Reworking a Nanobody Against a Helix-Turn-Helix Regulator

The target is a helix-turn-helix transcriptional regulator from Desulfobacter, possibly one domain of a longer protein. Proteins of this family typically bind DNA.

Target sequence: MSIKETLSVKLEKEYGPVTFGRALWAYRKGEEMTQTELAQALGISSSSLCDLEKGRTIPTVRRAAKIAKQLGQSEKMWVQLAVQDSFTDAGLNYRISVA

The binder is a nanobody of 126 residues, whose three CDR loops do most of the recognition. Numbering simply runs along each chain.

Starting binder sequence: QVQLQESGGGLVQAGGSLRLSCAASGSILSNYLVGWYRQAPGKEREFVAGIFFPGLTAYADSVKGRFTISRDNAKNTVYLQMNSLKPEDTAVYYCAVTDYDSAGRRAFGDGGPDYWGQGTQVTVSS

Co-folded model of the target and the binder:
């Protein structure tokens, strides 16, 4: 089946690569939560949440998996975002996936 | 597997509006990239609008400002509000989803949705 352009390509053009922080921010906005509300749900400070959303802190695999569980979301998706962020931060141009 | 059912298509005069719905069963849509695509006779299927999270939406240039994608997590449904319809919007509209893992792999190569609905016809008369 031939398709001119896909959603993933279009999103990357408009927003850049989806990062852990961008996804977390988007989740919070979609749930209509303040940073304080989400931070409380995750058991972290509001400043720690802000650091995650802004990409100033990249979570470990363990932390990403915990966050995914707390959000009721795919562990695979959130861990993949965090690992990809770590590769990008290190200047490594690999696209990774979690099986 | 996820099963997708589109509804809301029909015949409408130019300048009119329609709202398409894509209801899912078997899986939660909020864990997927959800897109609307359309195909006119003799043409390639083309991207129309899509959503990953409420804050991450995208639109084809030809529909920006006229179409709005949204979702209702409680109903596991994604909507496409189509305003100011033109005859060139006439097509079969498909809801389709992409697993994030497949989207990541497709970023290195050919990308495309993993699951498709059956389509709903939209016909805009002049």
């Amino acid at each position: 089946m031939s398709i001119k352009e896909t959603l993933s390509v279009k999103l990357e053009k408009e927003y850049g690569p989806v990062t852990f922080g961008r996804a977390l921010w988007a989740y919070r906005k979609g749930e209509e939560m303040t940073q304080t509300e989400l931070a409380q749900a995750l058991g972290i400070s509001s400043s720690s949440l802000c650091d995650l959303e802004k990409g100033r802190t990249i979570p470990t695999v363990r932390r990403a998996a915990k966050i995914a569980k707390q959000l009721g979301q795919s562990e695979k998706m959130w861990v993949q975002l965090a690992v990809q962020d770590s590769f990008t931060d290190a200047g490594l141009n690999y696209r990774i996936s979690v099986a | 597997q996820v099963q997708l059912q589109e509804s809301g298509g029909g015949l409408v005069q130019a300048g009119g509006s329609l709202r398409l719905s894509c209801a899912a069963s078997g899986s939660i849509l909020s864990n997927y990239l959800v897109g609307w695509y359309r195909q006119a006779p003799g043409k390639e299927r083309e991207f129309v609008a899509g959503i990953f999270f409420p804050g991450l939406t995208a639109y084809a240039d030809s529909v920006k400002g006229r179409f709005t994608i949204s979702r209702d997590n409680a109903k596991n449904t994604v909507y496409l509000q189509m305003n100011s319809l033109k005859p060139e919007d006439t097509a079969v509209y498909y809801c389709a989803v992409t697993d994030y893992d497949s989207a990541g792999r497709r970023a290195f190569g050919d990308g495309g949705p993993d699951y498709w609905g059956q389509g709903t016809q939209v016909t805009v008369s002049s």

The site poses a mixed chemical problem. Greasy target side chains (Leu7, Leu11, Ala23, Ala26, Met77, Trp78) sit among charged ones (Lys10, Glu12, Glu14, Lys76, Arg95), so a binder must bury the first without stranding the second. In the starting model, CDR1 Leu33 covers Leu7 and Ser8, CDR2 Phe53 reaches Ala23, Ala26, Met77 and Trp78, and CDR3 Tyr100 and Asp101 meet Met77 and Lys76. Framework Tyr37 adds a side-chain hydrogen bond to the backbone of Leu7.

All structures and outcomes here are a prediction model's reasonable guesses, not laboratory measurements. Each variant is compared with the incumbent, the best design so far.

1. The first variant combines three substitutions: Leu33 to Asn in CDR1, Gly55 to Leu in CDR2 and Tyr100 to Trp in CDR3. It ranks worse than the starting design, which remains the incumbent. Leu33 had covered Leu7 and Ser8, and Tyr100 had covered Met77 and Leu81, while Gly55 made only marginal contact. The model settles on no reliable placement for the new side chains, so the contacts cannot say which substitution does the harm.

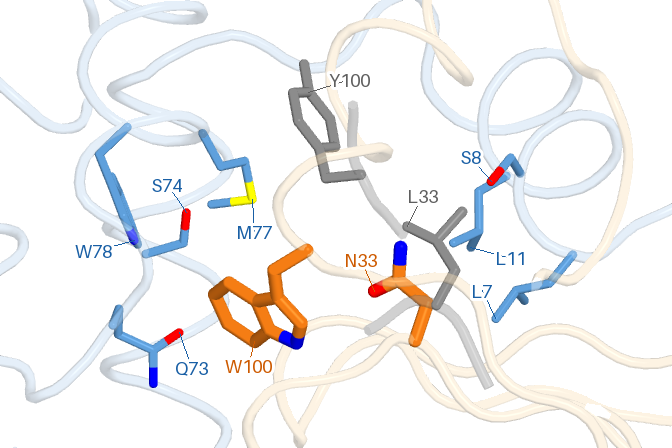
Tyr100 to Trp and Leu33 to Asn, with target residues including Leu7, Ser8, Met77 and Trp78; old side chains are gray, new ones orange and target residues blue. Throughout, dashed lines are the polar contacts of just the one model drawn; only those that persist from model to model count as bonds in the text.

2. Here Tyr100 to Val, in CDR3, is tried alone. The variant ranks about level with the incumbent and is not carried forward. Tyr100 covers Met77 and Leu81; Val100 keeps only Met77. Elsewhere, new hydrogen bonds join binder Ser30 to Gln73 and binder Asn73 to Glu31, while Leu33 loses Leu7. The smaller side chain is still greasy, which may be enough for Met77.

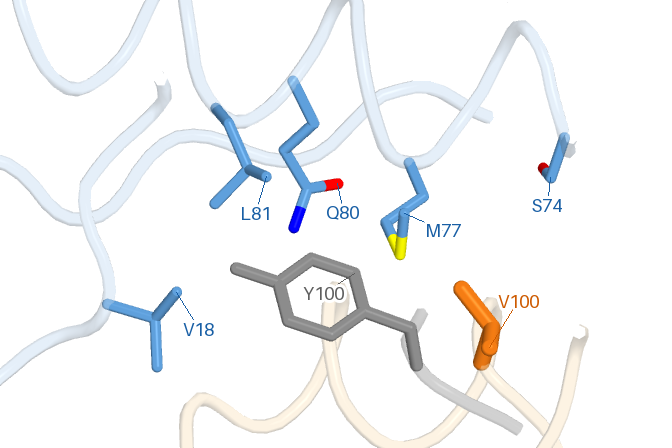
Tyr100 to Val, near target Met77, Gln80 and Leu81.

3. Next come Gly50 to Arg in CDR2, with Asp101 to Glu and Ala107 to Leu in CDR3. The modelled interface deteriorates badly, and the incumbent stays. Asp101 had formed a salt bridge with Lys76, whereas Gly50 and Ala107 only grazed Leu7 and Arg95. No replacement is placed with confidence. Glu keeps Asp's charge, so charge alone does not explain the loss, and the three effects cannot be separated.

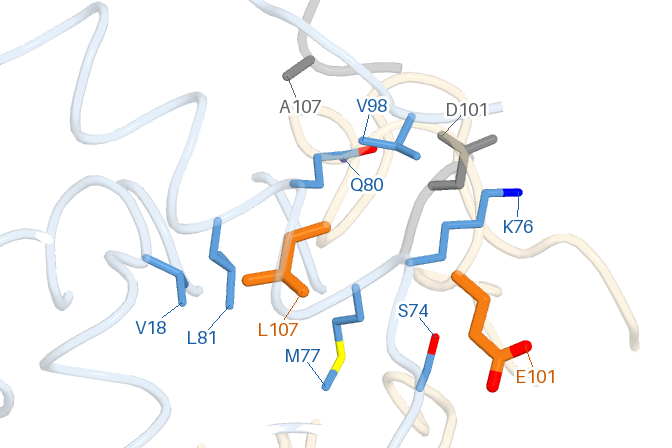
Asp101 to Glu and Ala107 to Leu, laid onto the earlier design's pose, near target Lys76, Met77 and Leu81.

4. Phe53 to Ile changes the tip of CDR2. This variant ranks better and becomes the new incumbent. Phe53 touches Ala23, Ala26, Met77 and Trp78; Ile53 is seen against Ala23 and Trp78 only. Fewer contacts accompany a better rank, so contact number is not the explanation. Perhaps the smaller greasy side chain simply fits with less crowding.

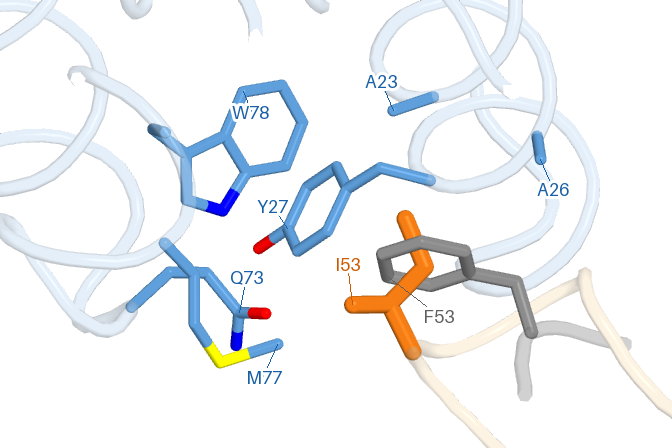
Phe53 to Ile, near target Ala23, Ala26, Met77 and Trp78.

5. In CDR3, Arg105 to Pro is tested alone. There is no clear change in rank, and the incumbent is kept. Arg105 has no steady partner on the target, while Pro105 rests against Gln80 and Gln84. The backbone of Ala103 also gains a hydrogen bond to Arg95, but Leu33 loses Ser8. These modest gains and losses may roughly cancel.

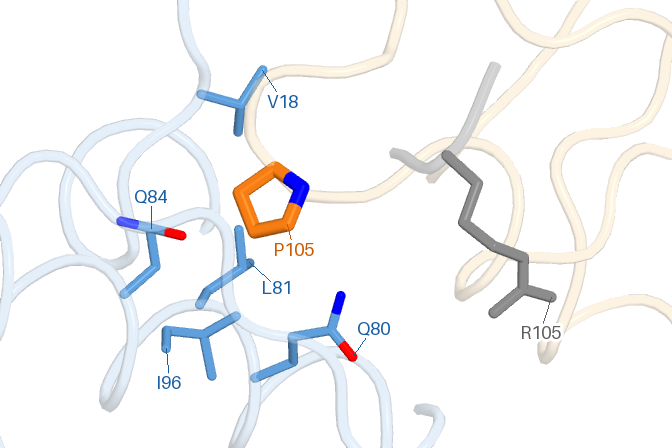
Arg105 to Pro, with the old binder laid onto the new pose, near target Gln80 and Gln84.

6. Phe108 to Met, later in CDR3, swaps an aromatic side chain for a flexible greasy one. The variant and the incumbent rank about equally, so Phe108 stays. Phe108 lies at the fringe of Arg95, whereas Met108 moves onto Ser8. Ile53 also picks up Met77, and Tyr100 picks up Leu81. Why these additions bring no predicted gain is not evident from the contacts.

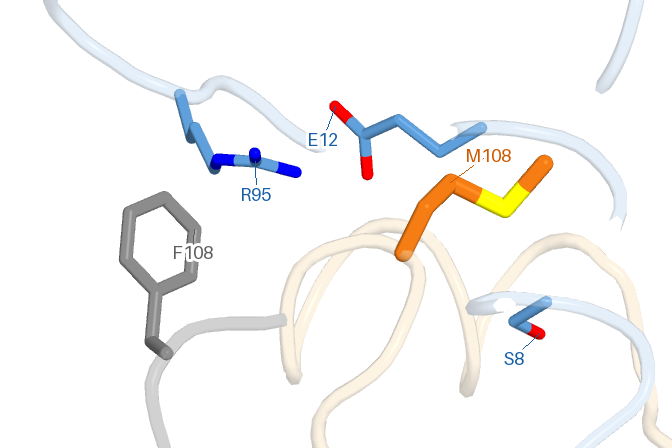
Phe108 to Met, with the old binder laid onto the new pose, near target Ser8, Glu12 and Arg95.

7. Asp99 to Glu lengthens an acidic CDR3 side chain by one carbon. Rank is essentially unchanged, and the substitution is not kept. Asp99 makes slight contact with Lys76, and Glu99 has no lasting contact at all. With so little at stake in either case, and the charge preserved, a flat result is unsurprising.

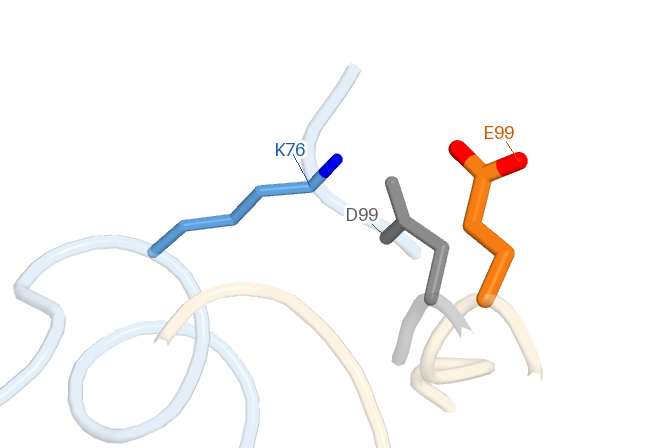
Asp99 to Glu, near target Lys76.

8. Two neighbours in CDR3 change together: Gly104 to Phe and Arg105 to Pro. The modelled interface improves, and this variant becomes the incumbent. Gly104 had only brushed Arg95; Phe104 covers Ser8, Glu12 and Val18, and its backbone hydrogen-bonds to Arg95. Pro105 meets Gln84 and Arg95, and Arg106 gains Ser8 and Val9. Since Pro105 alone made little difference, the added aromatic surface of Phe104 probably matters, either by itself or in partnership with the proline.

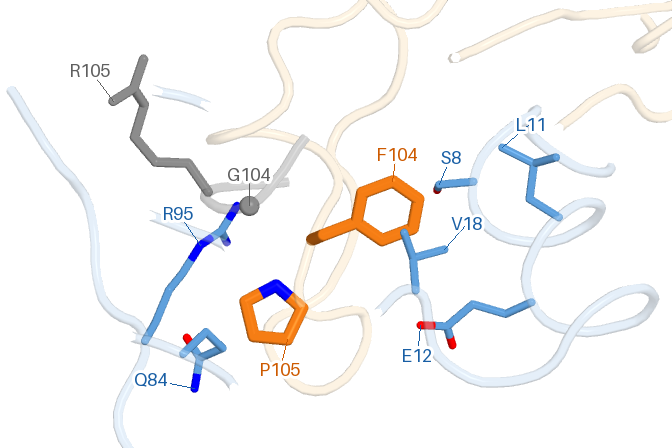
Gly104 to Phe and Arg105 to Pro, near target Ser8, Glu12, Val18, Gln84 and Arg95.

9. This variant carries Ala103 to Ser, Phe104 to Trp and Phe108 to Tyr, all in CDR3. It falls behind the incumbent and is dropped. Phe104 loses its place on Ser8, Glu12 and Val18, and Trp104 merely grazes Arg95. Phe108 had covered Tyr94 and Arg95, but Tyr108 only skims Glu12. Ser103 finds no steady partner, and Arg106 lets go of Ser8 and Val9. Trp is bulkier than Phe and may not fit the same space, though the three substitutions cannot be told apart.

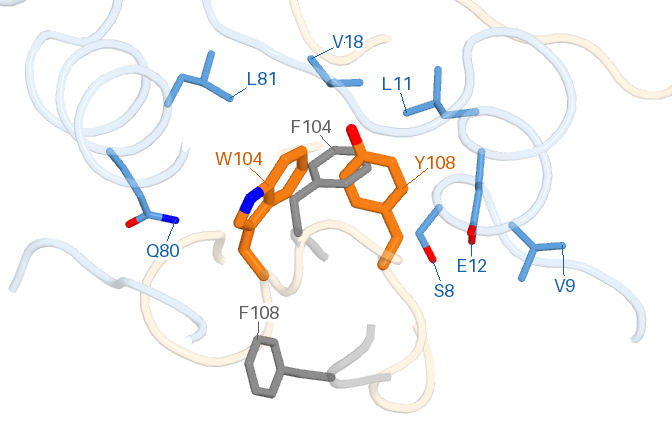
Phe104 to Trp and Phe108 to Tyr, near target Ser8, Glu12 and Val18.

10. Ile53 to Phe in CDR2 and Pro105 to Arg in CDR3 restore two starting residues. The result ranks far worse, and the incumbent stands. Phe53 still covers Ala23, Met77 and Trp78, so greasy contact at the CDR2 tip survives. Arg105, however, keeps only a marginal touch on Arg95, where Pro105 had covered both Gln84 and Arg95. Placing two positive charges close together may be unfavorable, but the paired design cannot confirm it.

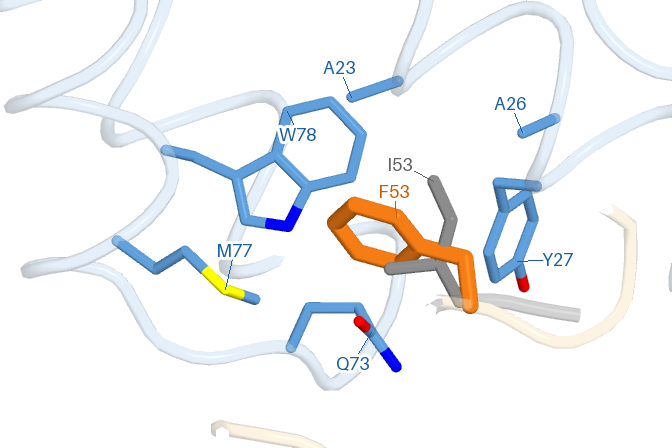
Ile53 to Phe, near target Ala23, Ala26, Met77 and Trp78.

11. Both substitutions now fall in CDR2: Gly50 to Ile and Thr57 to Phe. Rank drops sharply, and neither is adopted. Gly50 lies near Leu7 with little contact, and the backbone of Thr57 hydrogen-bonds to Tyr15. Neither new side chain is placed reliably. Both are much larger than what they replace, so crowding is a plausible cause.

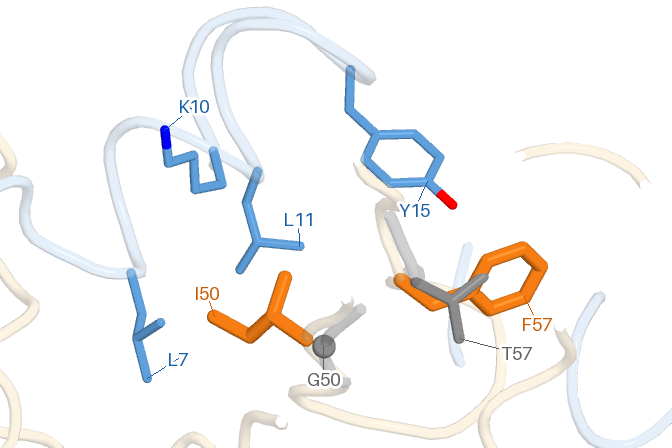
Thr57 to Phe and Gly50 to Ile, near target Leu7, Lys10, Leu11 and Tyr15.

12. Leu56 to Val in CDR2 is paired with Arg106 to His in CDR3. The modelled interface deteriorates markedly, leaving the incumbent in place. Leu56 spans Leu11, Tyr15 and Ala26, but the shorter Val56 reaches only Tyr15. Arg106 covers Ser8, Val9 and Glu12, while His106 just grazes Glu12. Both replacements are smaller and cover less of the target, which may explain the drop; their shares remain unknown.

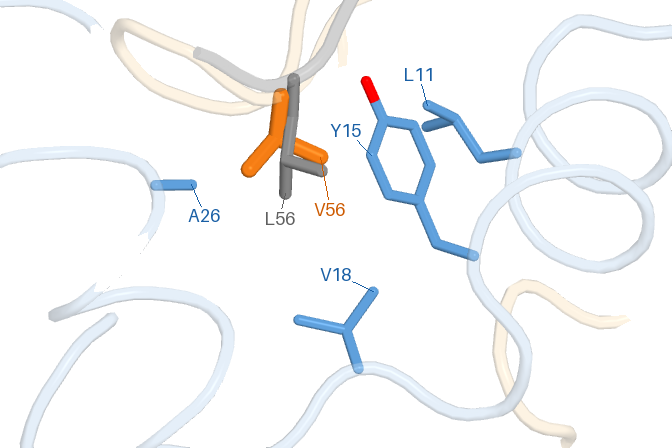
Leu56 to Val, near target Leu11, Tyr15, Val18 and Ala26.

13. Ile51 to Val trims one carbon from a CDR2 side chain. The variant ranks on a par with the incumbent, which is retained. Both side chains make only slight contact with Leu7. The backbone hydrogen bond from Phe104 to Arg95 disappears, as does Pro105's contact with Arg95, yet rank hardly moves. The small change in size at a marginal position fits that result.

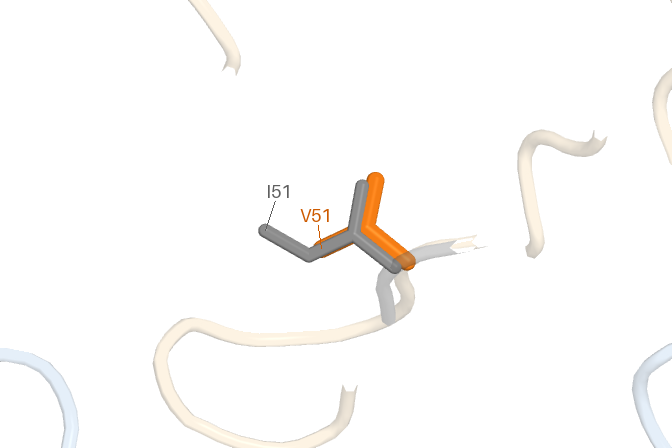
Ile51 to Val, with no target residue close enough to be drawn.

14. Gly50 to Phe places a large aromatic side chain in CDR2, with nothing else altered. This variant ranks far worse, and Gly50 is retained. Phe50 does cover Leu7 and Leu11, but Leu33 loses Leu7 and Ser8, and Tyr37 loses its hydrogen bond to the backbone of Leu7. The bulky newcomer probably displaces contacts that were already working.

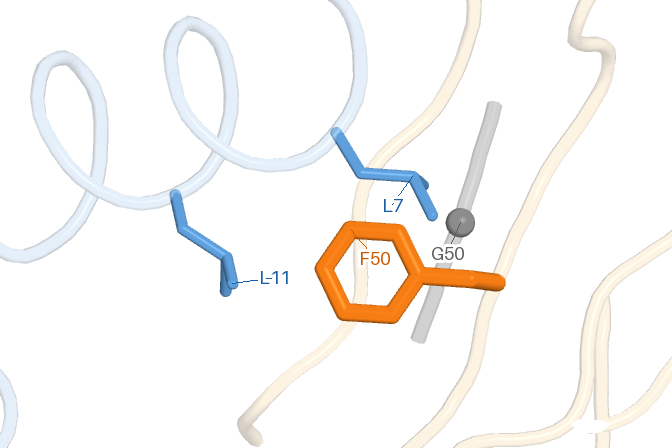
Gly50 to Phe, near target Leu7 and Leu11.

15. Three CDR3 positions change at once: Ala107 to Val, Gly109 to His and Pro113 to Ile. The variant ranks better and takes over as incumbent. His109 both covers and hydrogen-bonds to Arg95, where Gly109 had little contact, and Ile113 covers Thr6. Val107, like Ala107, has no steady partner. Asp101 gains a salt bridge with Arg95, and the backbone of Gly111 hydrogen-bonds to Thr6, although Phe104 gives up Glu12 and its backbone bond to Arg95. Better use of Arg95's polarity and charge is a likely contributor, but the three substitutions share the credit.

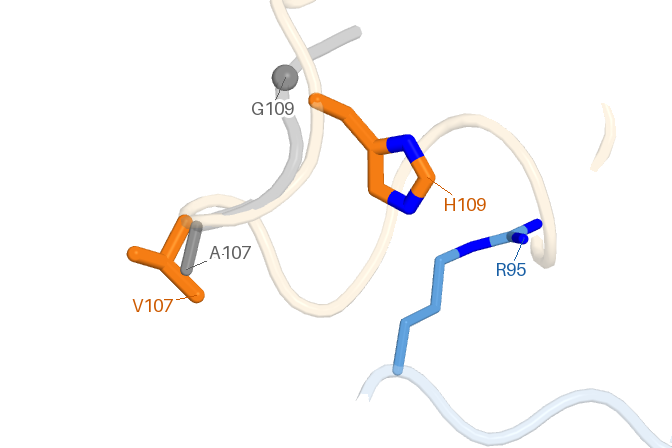
Gly109 to His and Ala107 to Val, near target Arg95.

16. Gly55 to Arg adds a long, positively charged side chain to CDR2. The modelled interface suffers a large loss, so the substitution is rejected. Gly55 sits lightly beside Tyr15, Ala26 and Gly30; Arg55 covers Lys29, and its backbone hydrogen-bonds to Tyr15. Meanwhile, Pro54 loses Tyr27, and Asp101 loses both its salt bridge and its backbone bond to Arg95. The added bulk may push the neighbouring loops out of place.

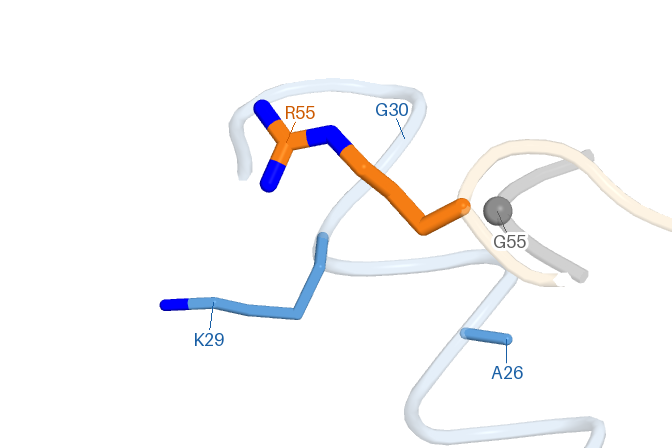
Gly55 to Arg, near target Ala26, Lys29 and Gly30.

17. Gly50 to Asn and Pro54 to Asp in CDR2 are joined by Arg106 to Ile in CDR3. Again the rank falls a long way, and the incumbent is unchanged. Pro54 covers Tyr27 and shares a backbone-to-backbone hydrogen bond with it, while Arg106 covers Ser8 and Glu12. None of the replacements has a dependable modelled position. Losing Arg106's positive charge beside Glu12 may hurt, but blame cannot be assigned to one substitution.

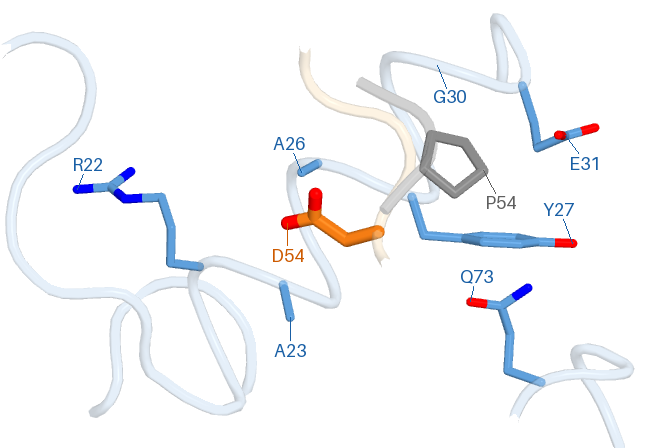
Pro54 to Asp, laid onto the earlier design's pose, near target Ala23, Ala26, Tyr27 and Gly30.

18. Finally, Tyr100 to Leu revisits the CDR3 position now occupied by Tyr. It ranks worse than the incumbent and is not kept. Leu100 still covers Met77 and Gln80, and adds Leu81, but it cannot make the side-chain hydrogen bond that Tyr100 now forms to the backbone of Met77. That lost polar contact is a likely reason; the starting model showed no such bond when Val100 proved neutral.

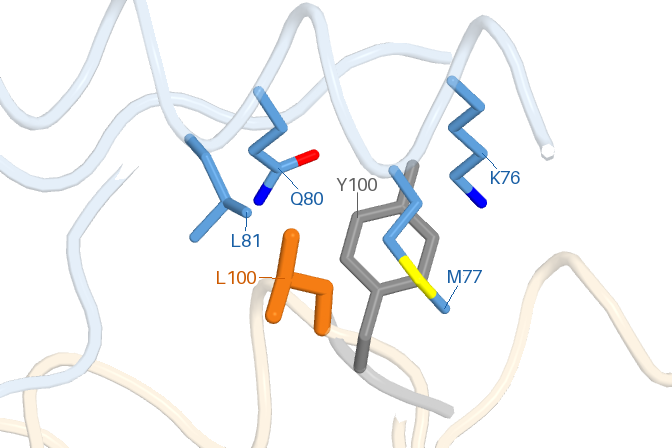
Tyr100 to Leu, near target Lys76, Met77, Gln80 and Leu81.

The best design overall is therefore the variant from paragraph 15. It differs from the start by Phe53 to Ile, Gly104 to Phe, Arg105 to Pro, Ala107 to Val, Gly109 to His and Pro113 to Ile. It ranks far better than the starting design, and the model is confident of its predicted interface.

Final binder sequence: QVQLQESGGGLVQAGGSLRLSCAASGSILSNYLVGWYRQAPGKEREFVAGIFIPGLTAYADSVKGRFTISRDNAKNTVYLQMNSLKPEDTAVYYCAVTDYDSAFPRVFHDGGIDYWGQGTQVTVSS

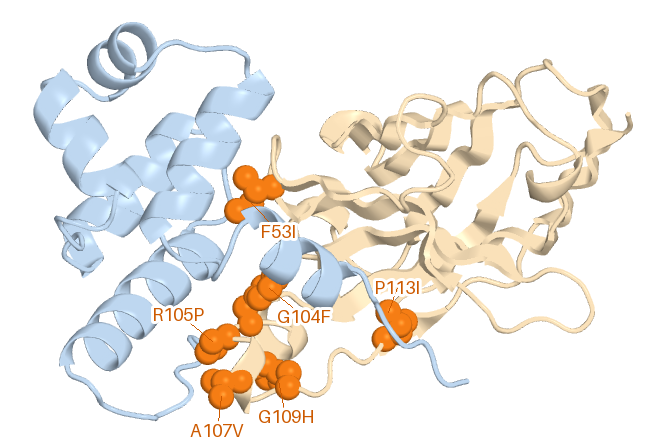
The whole final complex, with the target pale blue, the binder pale orange and the side chains that differ from the start shown as orange spheres.

What this target wants from a binder

The predictions favor a greasy CDR2 tip of moderate size: Ile53 against Ala23, Tyr27, Met77 and Trp78, with Leu56 on Tyr15 and Ala26. Ile53 has the clearest support, having improved rank alone. Gly50 should stay small: Phe alone is strongly unfavorable, and the Arg, Ile and Asn combinations also fail. Gly55 likewise appears to resist bulk, most clearly with Arg.

In CDR3, Tyr100 suits Met77 by combining an aromatic surface with a hydrogen bond, though its advantage shows only in the later design. Phe104 beside Ser8 and Val18 is favored together with Pro105. Around Arg95, acidic Asp101 and hydrogen-bonding His109 look well matched, while Arg106 sits sensibly beside Glu12; the evidence for these comes from combined substitutions. Leu33 on Leu7 and Ser8, and Pro54 on Tyr27, also seem worth keeping, with the same caution.

The predictions advise against filling the glycine positions in CDR2, trimming Leu56, or judging a substitution by how many contacts its own side chain gains. Phe50 gains contacts while its neighbours lose theirs, and Ile53 does better with fewer.